# Changing a minibinder against a serine acetyltransferase

The target is serine acetyltransferase from a Chloroflexota bacterium, possibly a single domain of it.

Target sequence: MLLFGLEISPSIPIGPGLYIAHPYGTVIMAARVGANASFIHAITVGMRGEWAFPVIGDGVFVGAGARILGDISVGHGCSVGANAVVLTDVPAGMTAVGVPAAVREPRSARPALAVRR

Starting binder: SPNFAIKIKSAAGTKLLSLLSIVFQIMAETGKFDEESAREALELAAKKYGLDPEEVKKDLEYVKENDPEFYDQLMKMYNEVISQ

Co-folded model of the target and the binder:
Amino acid sequence: MLLFGLEISPSIPIGPGLYIAHPYGTVIMAARVGANASFIHAITVGMRGEWAFPVIGDGVFVGAGARILGDISVGHGCSVGANAVVLTDVPAGMTAVGVPAAVREPRSARPALAVRR
Amino acid sequence: SPNFAIKIKSAAGTKLLSLLSIVFQIMAETGKFDEESAREALELAAKKYGLDPEEVKKDLEYVKENDPEFYDQLMKMYNEVISQ
């Protein structure tokens, strides 16, 4: 089966530890992506009308179907909820959810040694 | 297999995945999936993004040695396309 619909420009700086689940339908056109970023599927990181691209910090989690658009930064350790449309900066450690996304406090931290389900 | 996860230990590996995705896009546009077409698509992609072929080769050797699980995934993806 062919791997279609994954677009990542090789010219953008992307840190080590990239994780992509079900890469079909994902586009990563960022100014840069930090280390240990996680992308689920059907995600768009790209410009918003202007020739300007998002910055994705270290350890950022991006849920399925999320859109992260424009000249914005998603800070280190942020989570972006499924199907969120992120159009503004997300401060480090915060969570962005909804359409348009609202920034809010993160949920309780996951246990470091979570039991597999 | 349409549903799988990719874990990449190094920036070199990430660059190779990006390059492979561009190569596949070029091949899809021409409808040709043989090895000669893949080499031509690779040359076009490398030229378009200013990638040095010797650096790409070094990145591939680095990933083969330091991230063999991902290397095998990368080769499997390539071989699945070329077997069309």
């Amino acid at each position: 089966m062919l791997l279609f619909g994954l677009e990542i420009s090789p010219s953008i700086p992307i840190g080590p530890g990239l994780y992509i689940a079900h890469p079909y339908g994902t586009v990563i056109m960022a100014a840069r992506v930090g280390a240990n970023a996680s992308f689920i599927h059907a995600i768009t990181v790209g410009m918003r009308g202007e020739w300007a691209f998002p910055v994705i910090g270290d350890g950022v989690f991006v849920g399925a179907g999320a859109r992260i658009l424009g000249d914005i930064s998603v800070g280190h350790g942020c989570s972006v909820g499924a199907n969120a449309v992120v159009l503004t900066d997300v401060p480090a450690g915060m969570t962005a959810v909804g359409v348009p996304a609202a920034v809010r406090e993160p949920r309780s931290a996951r246990p470091a040694l979570a039991v597999r389900r | 297999s349409p549903n799988f996860a990719i874990k990449i230990k190094s920036a070199a590996g990430t660059k190779l995945l990006s390059l492979l995705s561009i190569v596949f896009q070029i091949m899809a546009e021409t409808g040709k999936f043989d090895e000669e077409s893949a080499r031509e698509a690779l040359e076009l992609a490398a030229k378009k993004y200013g990638l040095d072929p010797e650096e790409v080769k070094k990145d591939l050797e680095y990933v083969k040695e330091n991230d063999p699980e991902f290397y095998d995934q990368l080769m499997k993806m390539y071989n699945e396309v070329i077997s069309q």

All structures were computed rather than measured, as was every verdict on whether a change strengthened, weakened or preserved binding.

## Design 1

Changing binder isoleucine 8 to leucine and serine 18 to tyrosine was predicted to be unfavorable for binding. These positions lay in the binder's strand and first helix, respectively. Neither this design nor the starting binder docked convincingly, so there were no contacts to explain the difference. The starting binder remained the template.

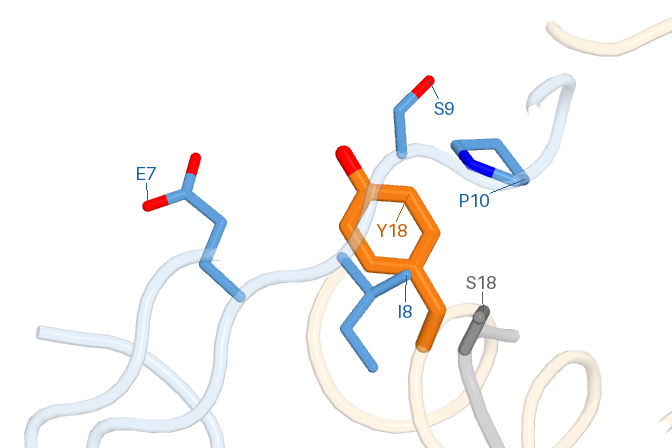
Serine 18 to tyrosine near target Glu7, Ile8, Ser9 and Pro10, with the old side chain gray, the new one orange and the target blue. Here and below, any dashes link polar atoms that lie close in one sampled model; the text goes by what most predictions agree on, which may be fewer bonds.

## Design 2

With serine 18 to glycine and phenylalanine 24 to tyrosine, both in the first helix, predicted affinity rose greatly. A credible complex appeared, with Gly18 grazing target Ile8 and Pro10, and Tyr24 resting against target Leu3 and Phe4. Losing a side chain may have let the helix approach more closely, although the two changes could not be separated. This became the template.

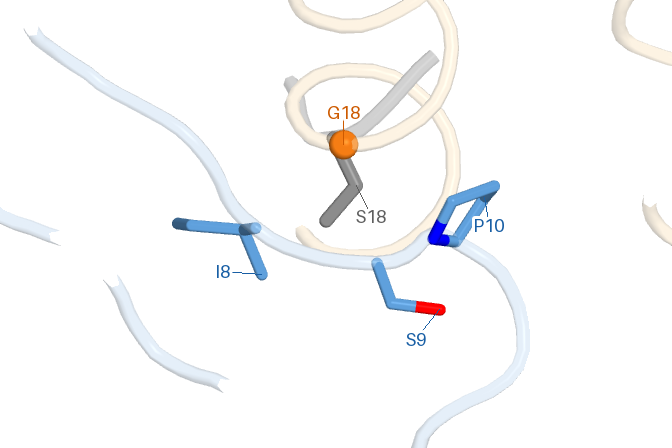
Serine 18 to glycine beside target Ile8, Ser9 and Pro10.

## Design 3

When the second helix took on tyrosine 49 to leucine, modelled engagement with the target was severely impaired. The tyrosine had lain against target Pro10, and with leucine no reliable complex formed. Aromatic faces pair well with proline rings, and the shorter, branched leucine probably could not supply that surface.

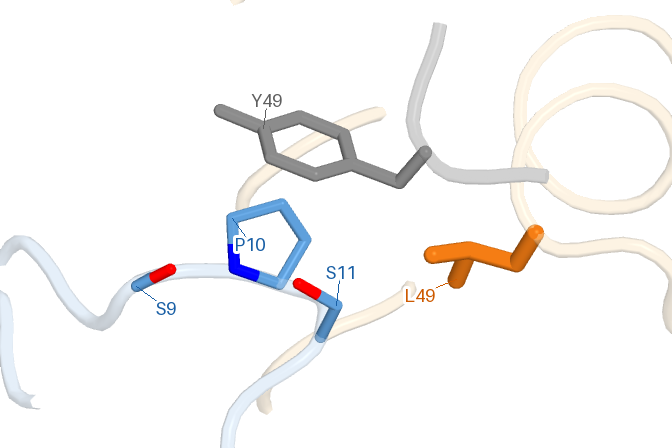
Tyrosine 49 to leucine with target Ser9, Pro10 and Ser11.

## Design 4

For predicted binding, threonine 14 to aspartate in the first helix was highly detrimental. Threonine had nestled against target Ile14 and Leu18, whereas the aspartate design had no dependable placement. Burying a negative charge beside those nonpolar side chains was probably too costly.

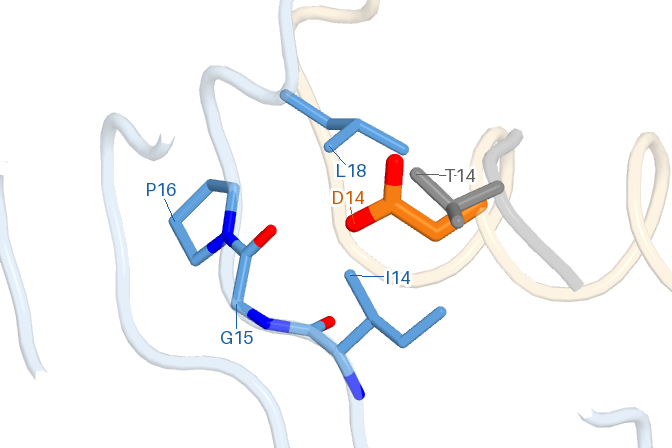
Threonine 14 to aspartate with target Ile14, Gly15, Pro16 and Leu18.

## Design 5

Alanine 11 to isoleucine, in the first helix, was computed to be about neutral for binding. Alanine had only brushed target Ile14 and Pro16, while isoleucine settled onto Gly15 and Pro16. Binder Phe4 also gained contact with target Pro23, but binder Lys15 left target Pro10. The gains and the loss may have cancelled, and the template was unchanged.

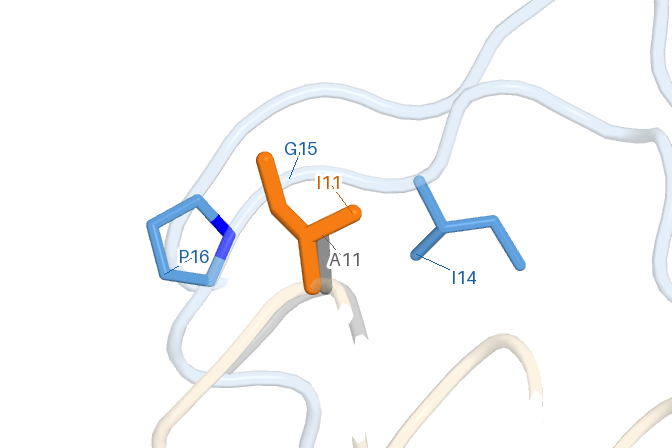
Alanine 11 to isoleucine near target Ile14, Gly15 and Pro16.

## Design 6

With alanine 5 to leucine, isoleucine 6 to methionine and leucine 17 to phenylalanine, expected affinity fell sharply. In the template's strand, Ala5 had lain against target Tyr19, while Ile6 hydrogen-bonded backbone to backbone with target Ile20 and contacted Pro23. Leu17, in the first helix, had met target Leu6. The new design lacked a convincing binding mode, perhaps because the substitutes fitted this surface poorly, but none could be singled out.

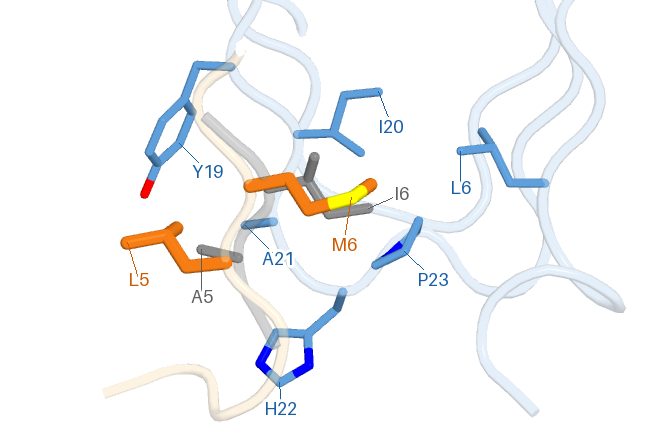
Isoleucine 6 to methionine and alanine 5 to leucine, with target Leu6 and Tyr19 through Pro23.

## Design 7

When the binder took on serine 1 to asparagine, its predicted engagement was essentially preserved. The terminal serine had just skimmed target His22, and asparagine made no lasting contact. This end of the chain seemed to contribute little, and the change was not kept.

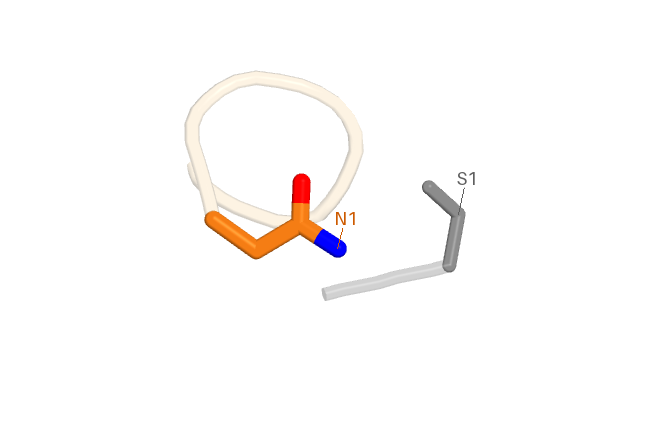
Serine 1 to asparagine, with the old binder laid onto the new pose and no target residue near enough to draw.

## Design 8

In the models, valine 81 to tryptophan in the fourth helix was detrimental to binding. Valine had lightly touched target Met1 and Leu3, whereas tryptophan leaned on target Phe4. Binder Met77 shifted from target Leu2 and Leu3 to Phe4, and binder Leu20 lost target Leu3. The large ring apparently rearranged this patch at a cost that a new contact between binder Ile8 and target Leu18 did not repay.

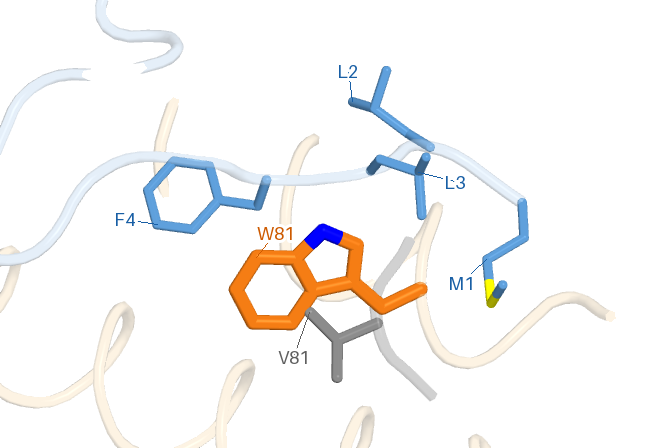
Valine 81 to tryptophan with target Met1, Leu2, Leu3 and Phe4.

## Design 9

Threonine 14 to asparagine was predicted to be favorable for binding. Asparagine kept threonine's packing against target Ile14 and Leu18 and added hydrogen bonding to the backbone of target Ile14 and Gly15. The contrast with aspartate was instructive: the two are nearly the same shape, but the amide is neutral and can donate hydrogen bonds, which probably suited this site. This became the template.

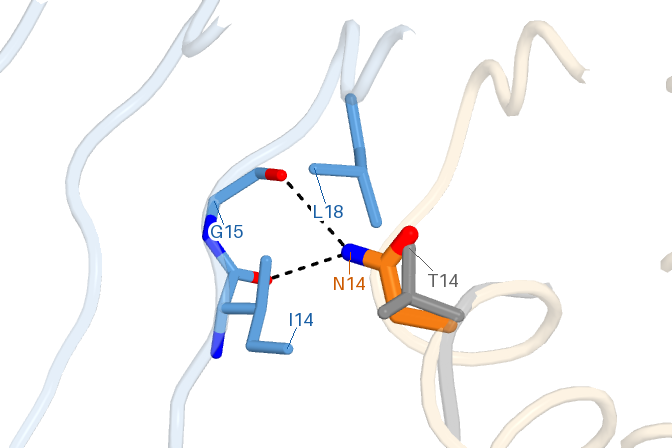
Threonine 14 to asparagine with target Ile14, Gly15 and Leu18.

## Design 10

With lysine 7 to valine in the strand, computed affinity decreased. Both side chains lay against target Tyr19, so the contacts alone did not explain the drop. Lysine's long chain and terminal charge may have complemented the aromatic ring better than a short, branched group.

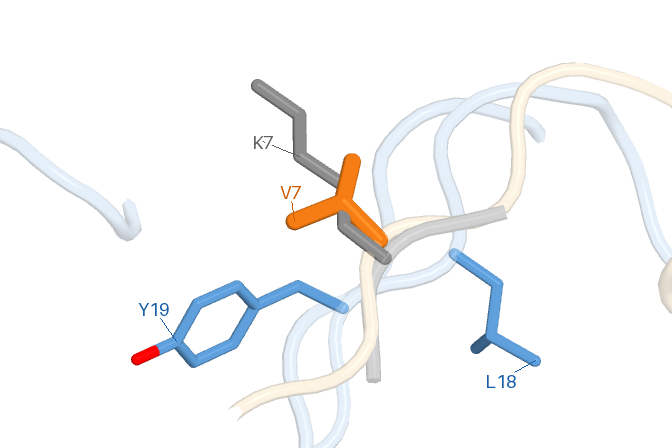
Lysine 7 to valine beside target Leu18 and Tyr19.

## Design 11

When the first helix took on lysine 15 to tryptophan, modelled engagement was badly impaired. Lysine had run alongside target Pro10, but the tryptophan design could not be placed with confidence. Although aromatics often suit proline, this position may have had room only for a slim, flexible chain.

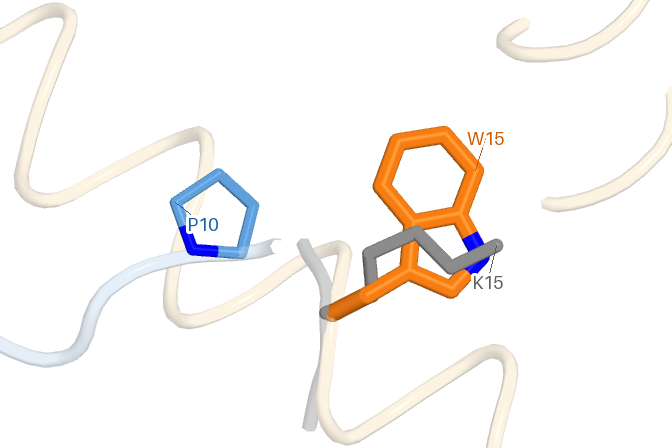
Lysine 15 to tryptophan next to target Pro10.

## Design 12

For predicted binding, serine 10 to isoleucine, in the loop after the strand, was beneficial. Serine had made no persistent contact, while isoleucine just reached target Pro16, and binder Phe4 picked up target Tyr24. A little more nonpolar contact may have helped, though so light a touch was only a partial explanation. This became the template.

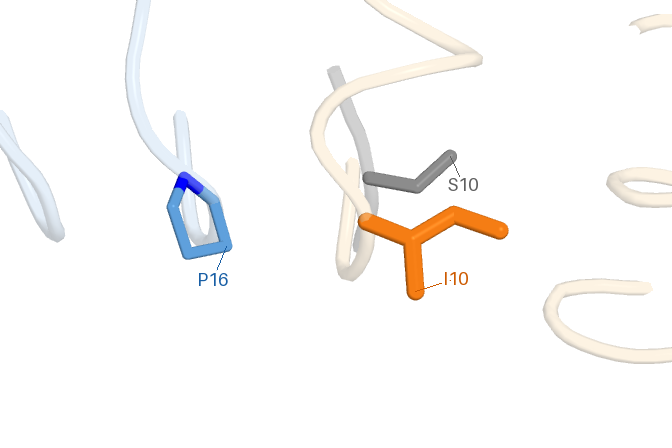
Serine 10 to isoleucine near target Pro16.

## Design 13

Together, lysine 15 to glutamate, glutamine 25 to arginine and valine 81 to leucine were computed to be unfavorable for binding. Glu15 still lay against target Pro10, and Leu81 settled on target Met1. In the first helix, Arg25 formed a salt bridge with target Glu7, which glutamine had only grazed. However, binder Phe4 lost target Tyr24 and binder Ile22 lost target Pro10. A new salt bridge thus did not guarantee a gain, though which change did the harm was unclear.

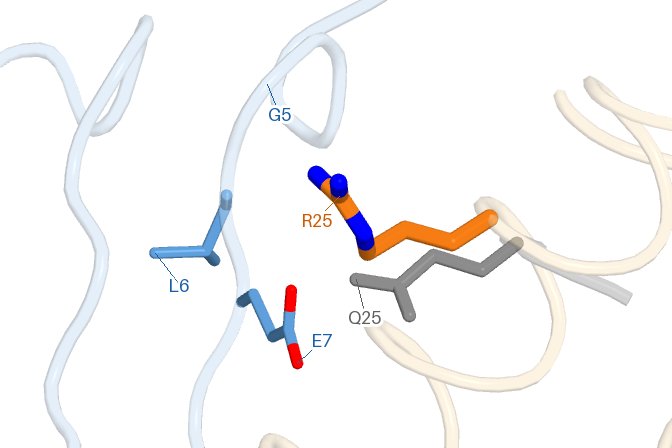
Glutamine 25 to arginine with target Gly5, Leu6 and Glu7.

## Design 14

With alanine 5 to asparagine in the strand, expected affinity stayed about where it was. Asparagine retained contact with target Tyr19, hydrogen-bonded to it and reached target Ala21. Meanwhile, binder Phe4 came away from target Leu2 and Tyr24, perhaps offsetting the gain. The template kept alanine.

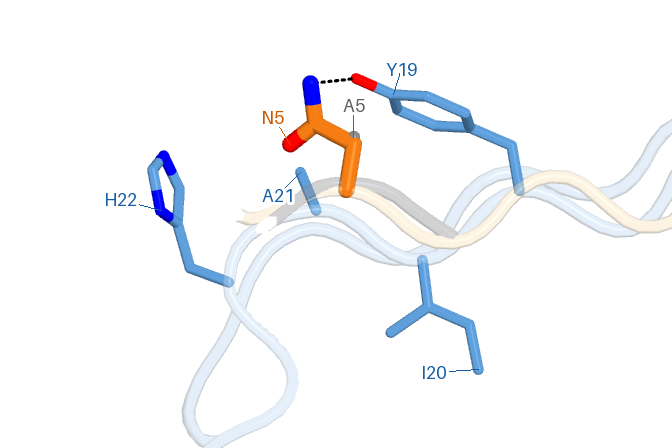
Alanine 5 to asparagine with target Tyr19, Ile20, Ala21 and His22.

## Design 15

When the binder took on leucine 51 to proline, its predicted engagement suffered heavily. From the loop after the second helix, leucine had pressed against target Pro10, and with proline no trustworthy complex emerged. Proline has less reach and restricts the backbone, so it may have both removed the contact and bent the loop.

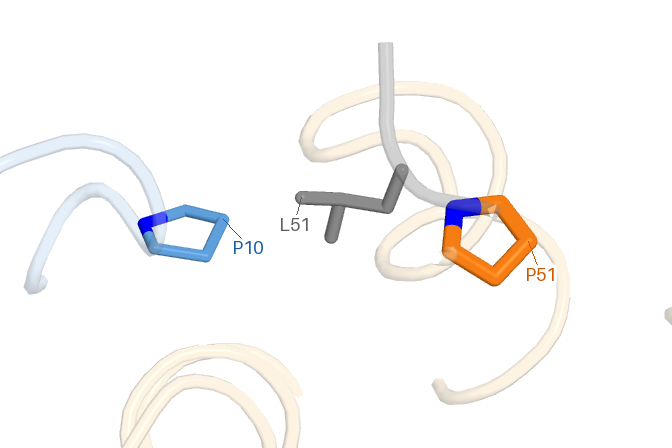
Leucine 51 to proline near target Pro10, with the variant laid onto the earlier design's pose.

## Design 16

The combination of lysine 15 to arginine, glycine 18 to aspartate and tyrosine 49 to leucine was very detrimental to modelled binding. All the original residues had bordered target Pro10, with Gly18 also skimming Ile8 and Ser9, and the new design had no reliable docking. Leu49 alone had been as damaging in an earlier template, so little could be concluded about the other changes.

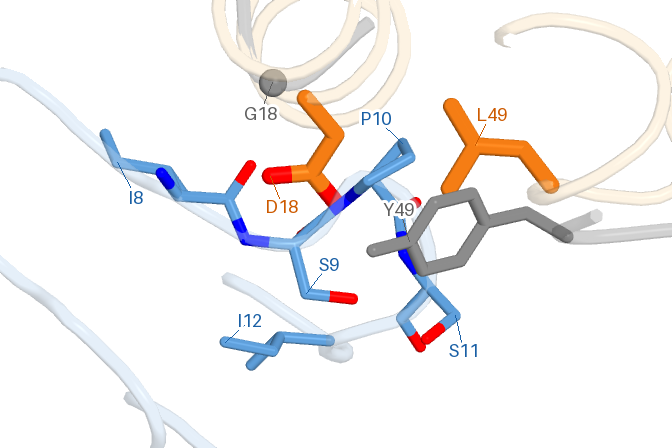
Glycine 18 to aspartate and tyrosine 49 to leucine by target Ile8 through Ile12, with the variant laid onto the earlier design's pose.

## Design 17

Changing lysine 7 to glutamate, isoleucine 8 to methionine and lysine 9 to histidine was predicted to be strongly unfavorable. Lys7 had rested on target Tyr19, Ile8 had paired with the backbone of target Gly17 and Leu18 while packing against Leu18, and Lys9 had bonded to the Gly17 backbone. No convincing complex remained. Backbone pairing depends on side chains that fit and favor an extended chain, and these together may have unsettled it.

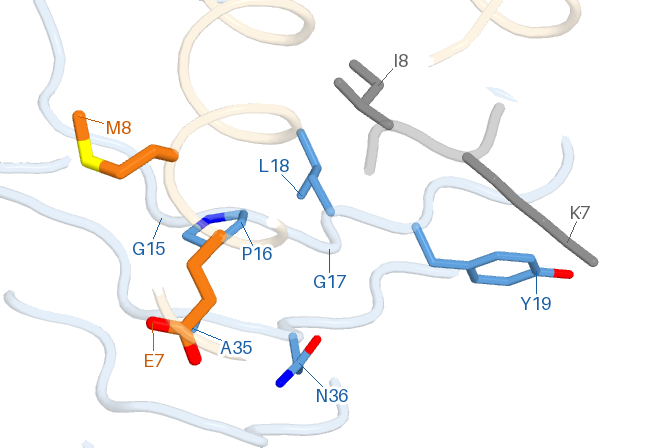
Lysine 7 to glutamate and isoleucine 8 to methionine by target Gly15 through Tyr19, Ala35 and Asn36, with the variant laid onto the earlier design's pose.

## Design 18

With glycine 18 to isoleucine and serine 21 to methionine, computed affinity dropped steeply. Gly18 had sat close to target Ile8, Ser9 and Pro10, and Ser21, a helical turn away, had hydrogen-bonded to the backbone of target Ile8. The new design found no dependable position. Added bulk, loss of the hydroxyl, or both could have kept the helix from seating.

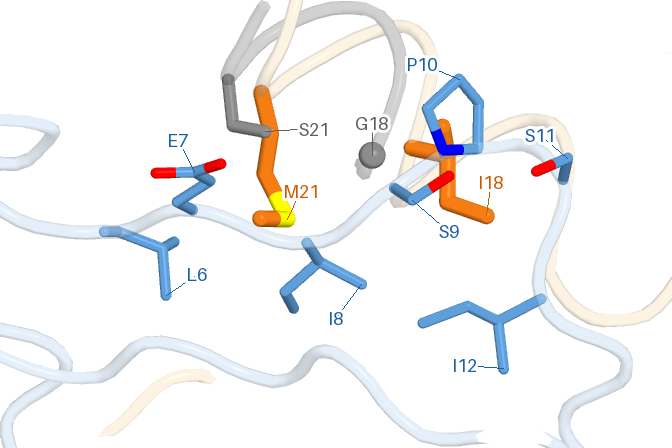
Serine 21 to methionine and glycine 18 to isoleucine by target Leu6 through Ile12, with the variant laid onto the earlier design's pose.

## Design 19

When the binder took on isoleucine 8 to valine, alanine 46 to leucine and valine 81 to isoleucine, its predicted engagement was enhanced. Val8 preserved the backbone pairing with target Gly17 and Leu18 and the packing on Leu18. Position 46, in the second helix, had no stable target contact before or after. Ile81 exchanged light contact with target Met1 and Leu3 for packing on Phe4. Binder Tyr49 gained target Ser9, while binder Leu20 lost target Leu3. No single change could be credited, especially since Trp81 had also reached Phe4 without benefit. All were kept.

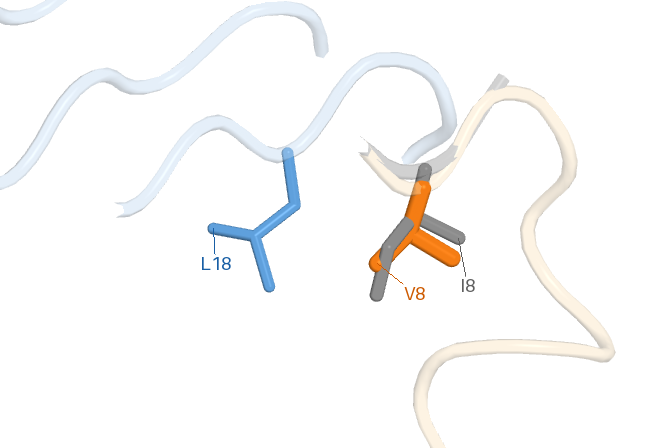
Isoleucine 8 to valine beside target Leu18.

## The final binder and what the target wants

Design 19 was the best overall, with a confidently modelled interface and far better predicted binding than the start. It carried Val8, Ile10, Asn14, Gly18, Tyr24, Leu46 and Ile81.

Final binder: SPNFAIKVKIAAGNKLLGLLSIVYQIMAETGKFDEESAREALELALKKYGLDPEEVKKDLEYVKENDPEFYDQLMKMYNEIISQ

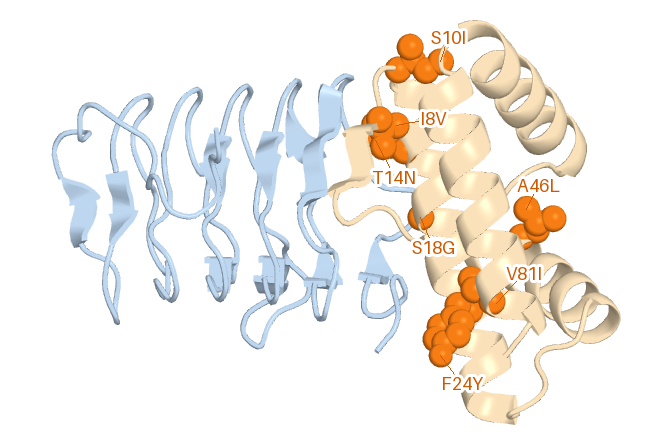
The final complex, with the target pale blue, the binder pale orange and side chains that differ from the start as orange spheres.

The predictions favored a binder whose residues 4 to 9 paired backbone to backbone with the target's Gly17 to His22 stretch. The best design had beta-branched residues at binder positions 6 and 8, and lysine at 7 against target Tyr19. Just beyond, isoleucine was preferred to serine at binder position 10, and a neutral amide at 14 could bond to the target backbone.

Around target Pro10, the models favored the binder's aromatic Tyr49, nonpolar Leu51 and slender Lys15. Along the first helix, they favored a face with glycine at 18 and serine at 21, the latter bonding to the backbone of target Ile8, though neither was tested alone. Binder Leu17 met target Leu6 and Ile8, Gln25 hydrogen-bonded to target Glu7, and Tyr24, Glu80 and Ile81 covered the nonpolar patch from target Leu2 to Phe4.

The predictions argued against aspartate at binder position 14, valine at 7, tryptophan at 15 or 81, leucine at 49 and proline at 51, and more tentatively against bulk at 18 and 21. Added contacts tended to help only when the existing ones around target Pro10 and along the strand survived.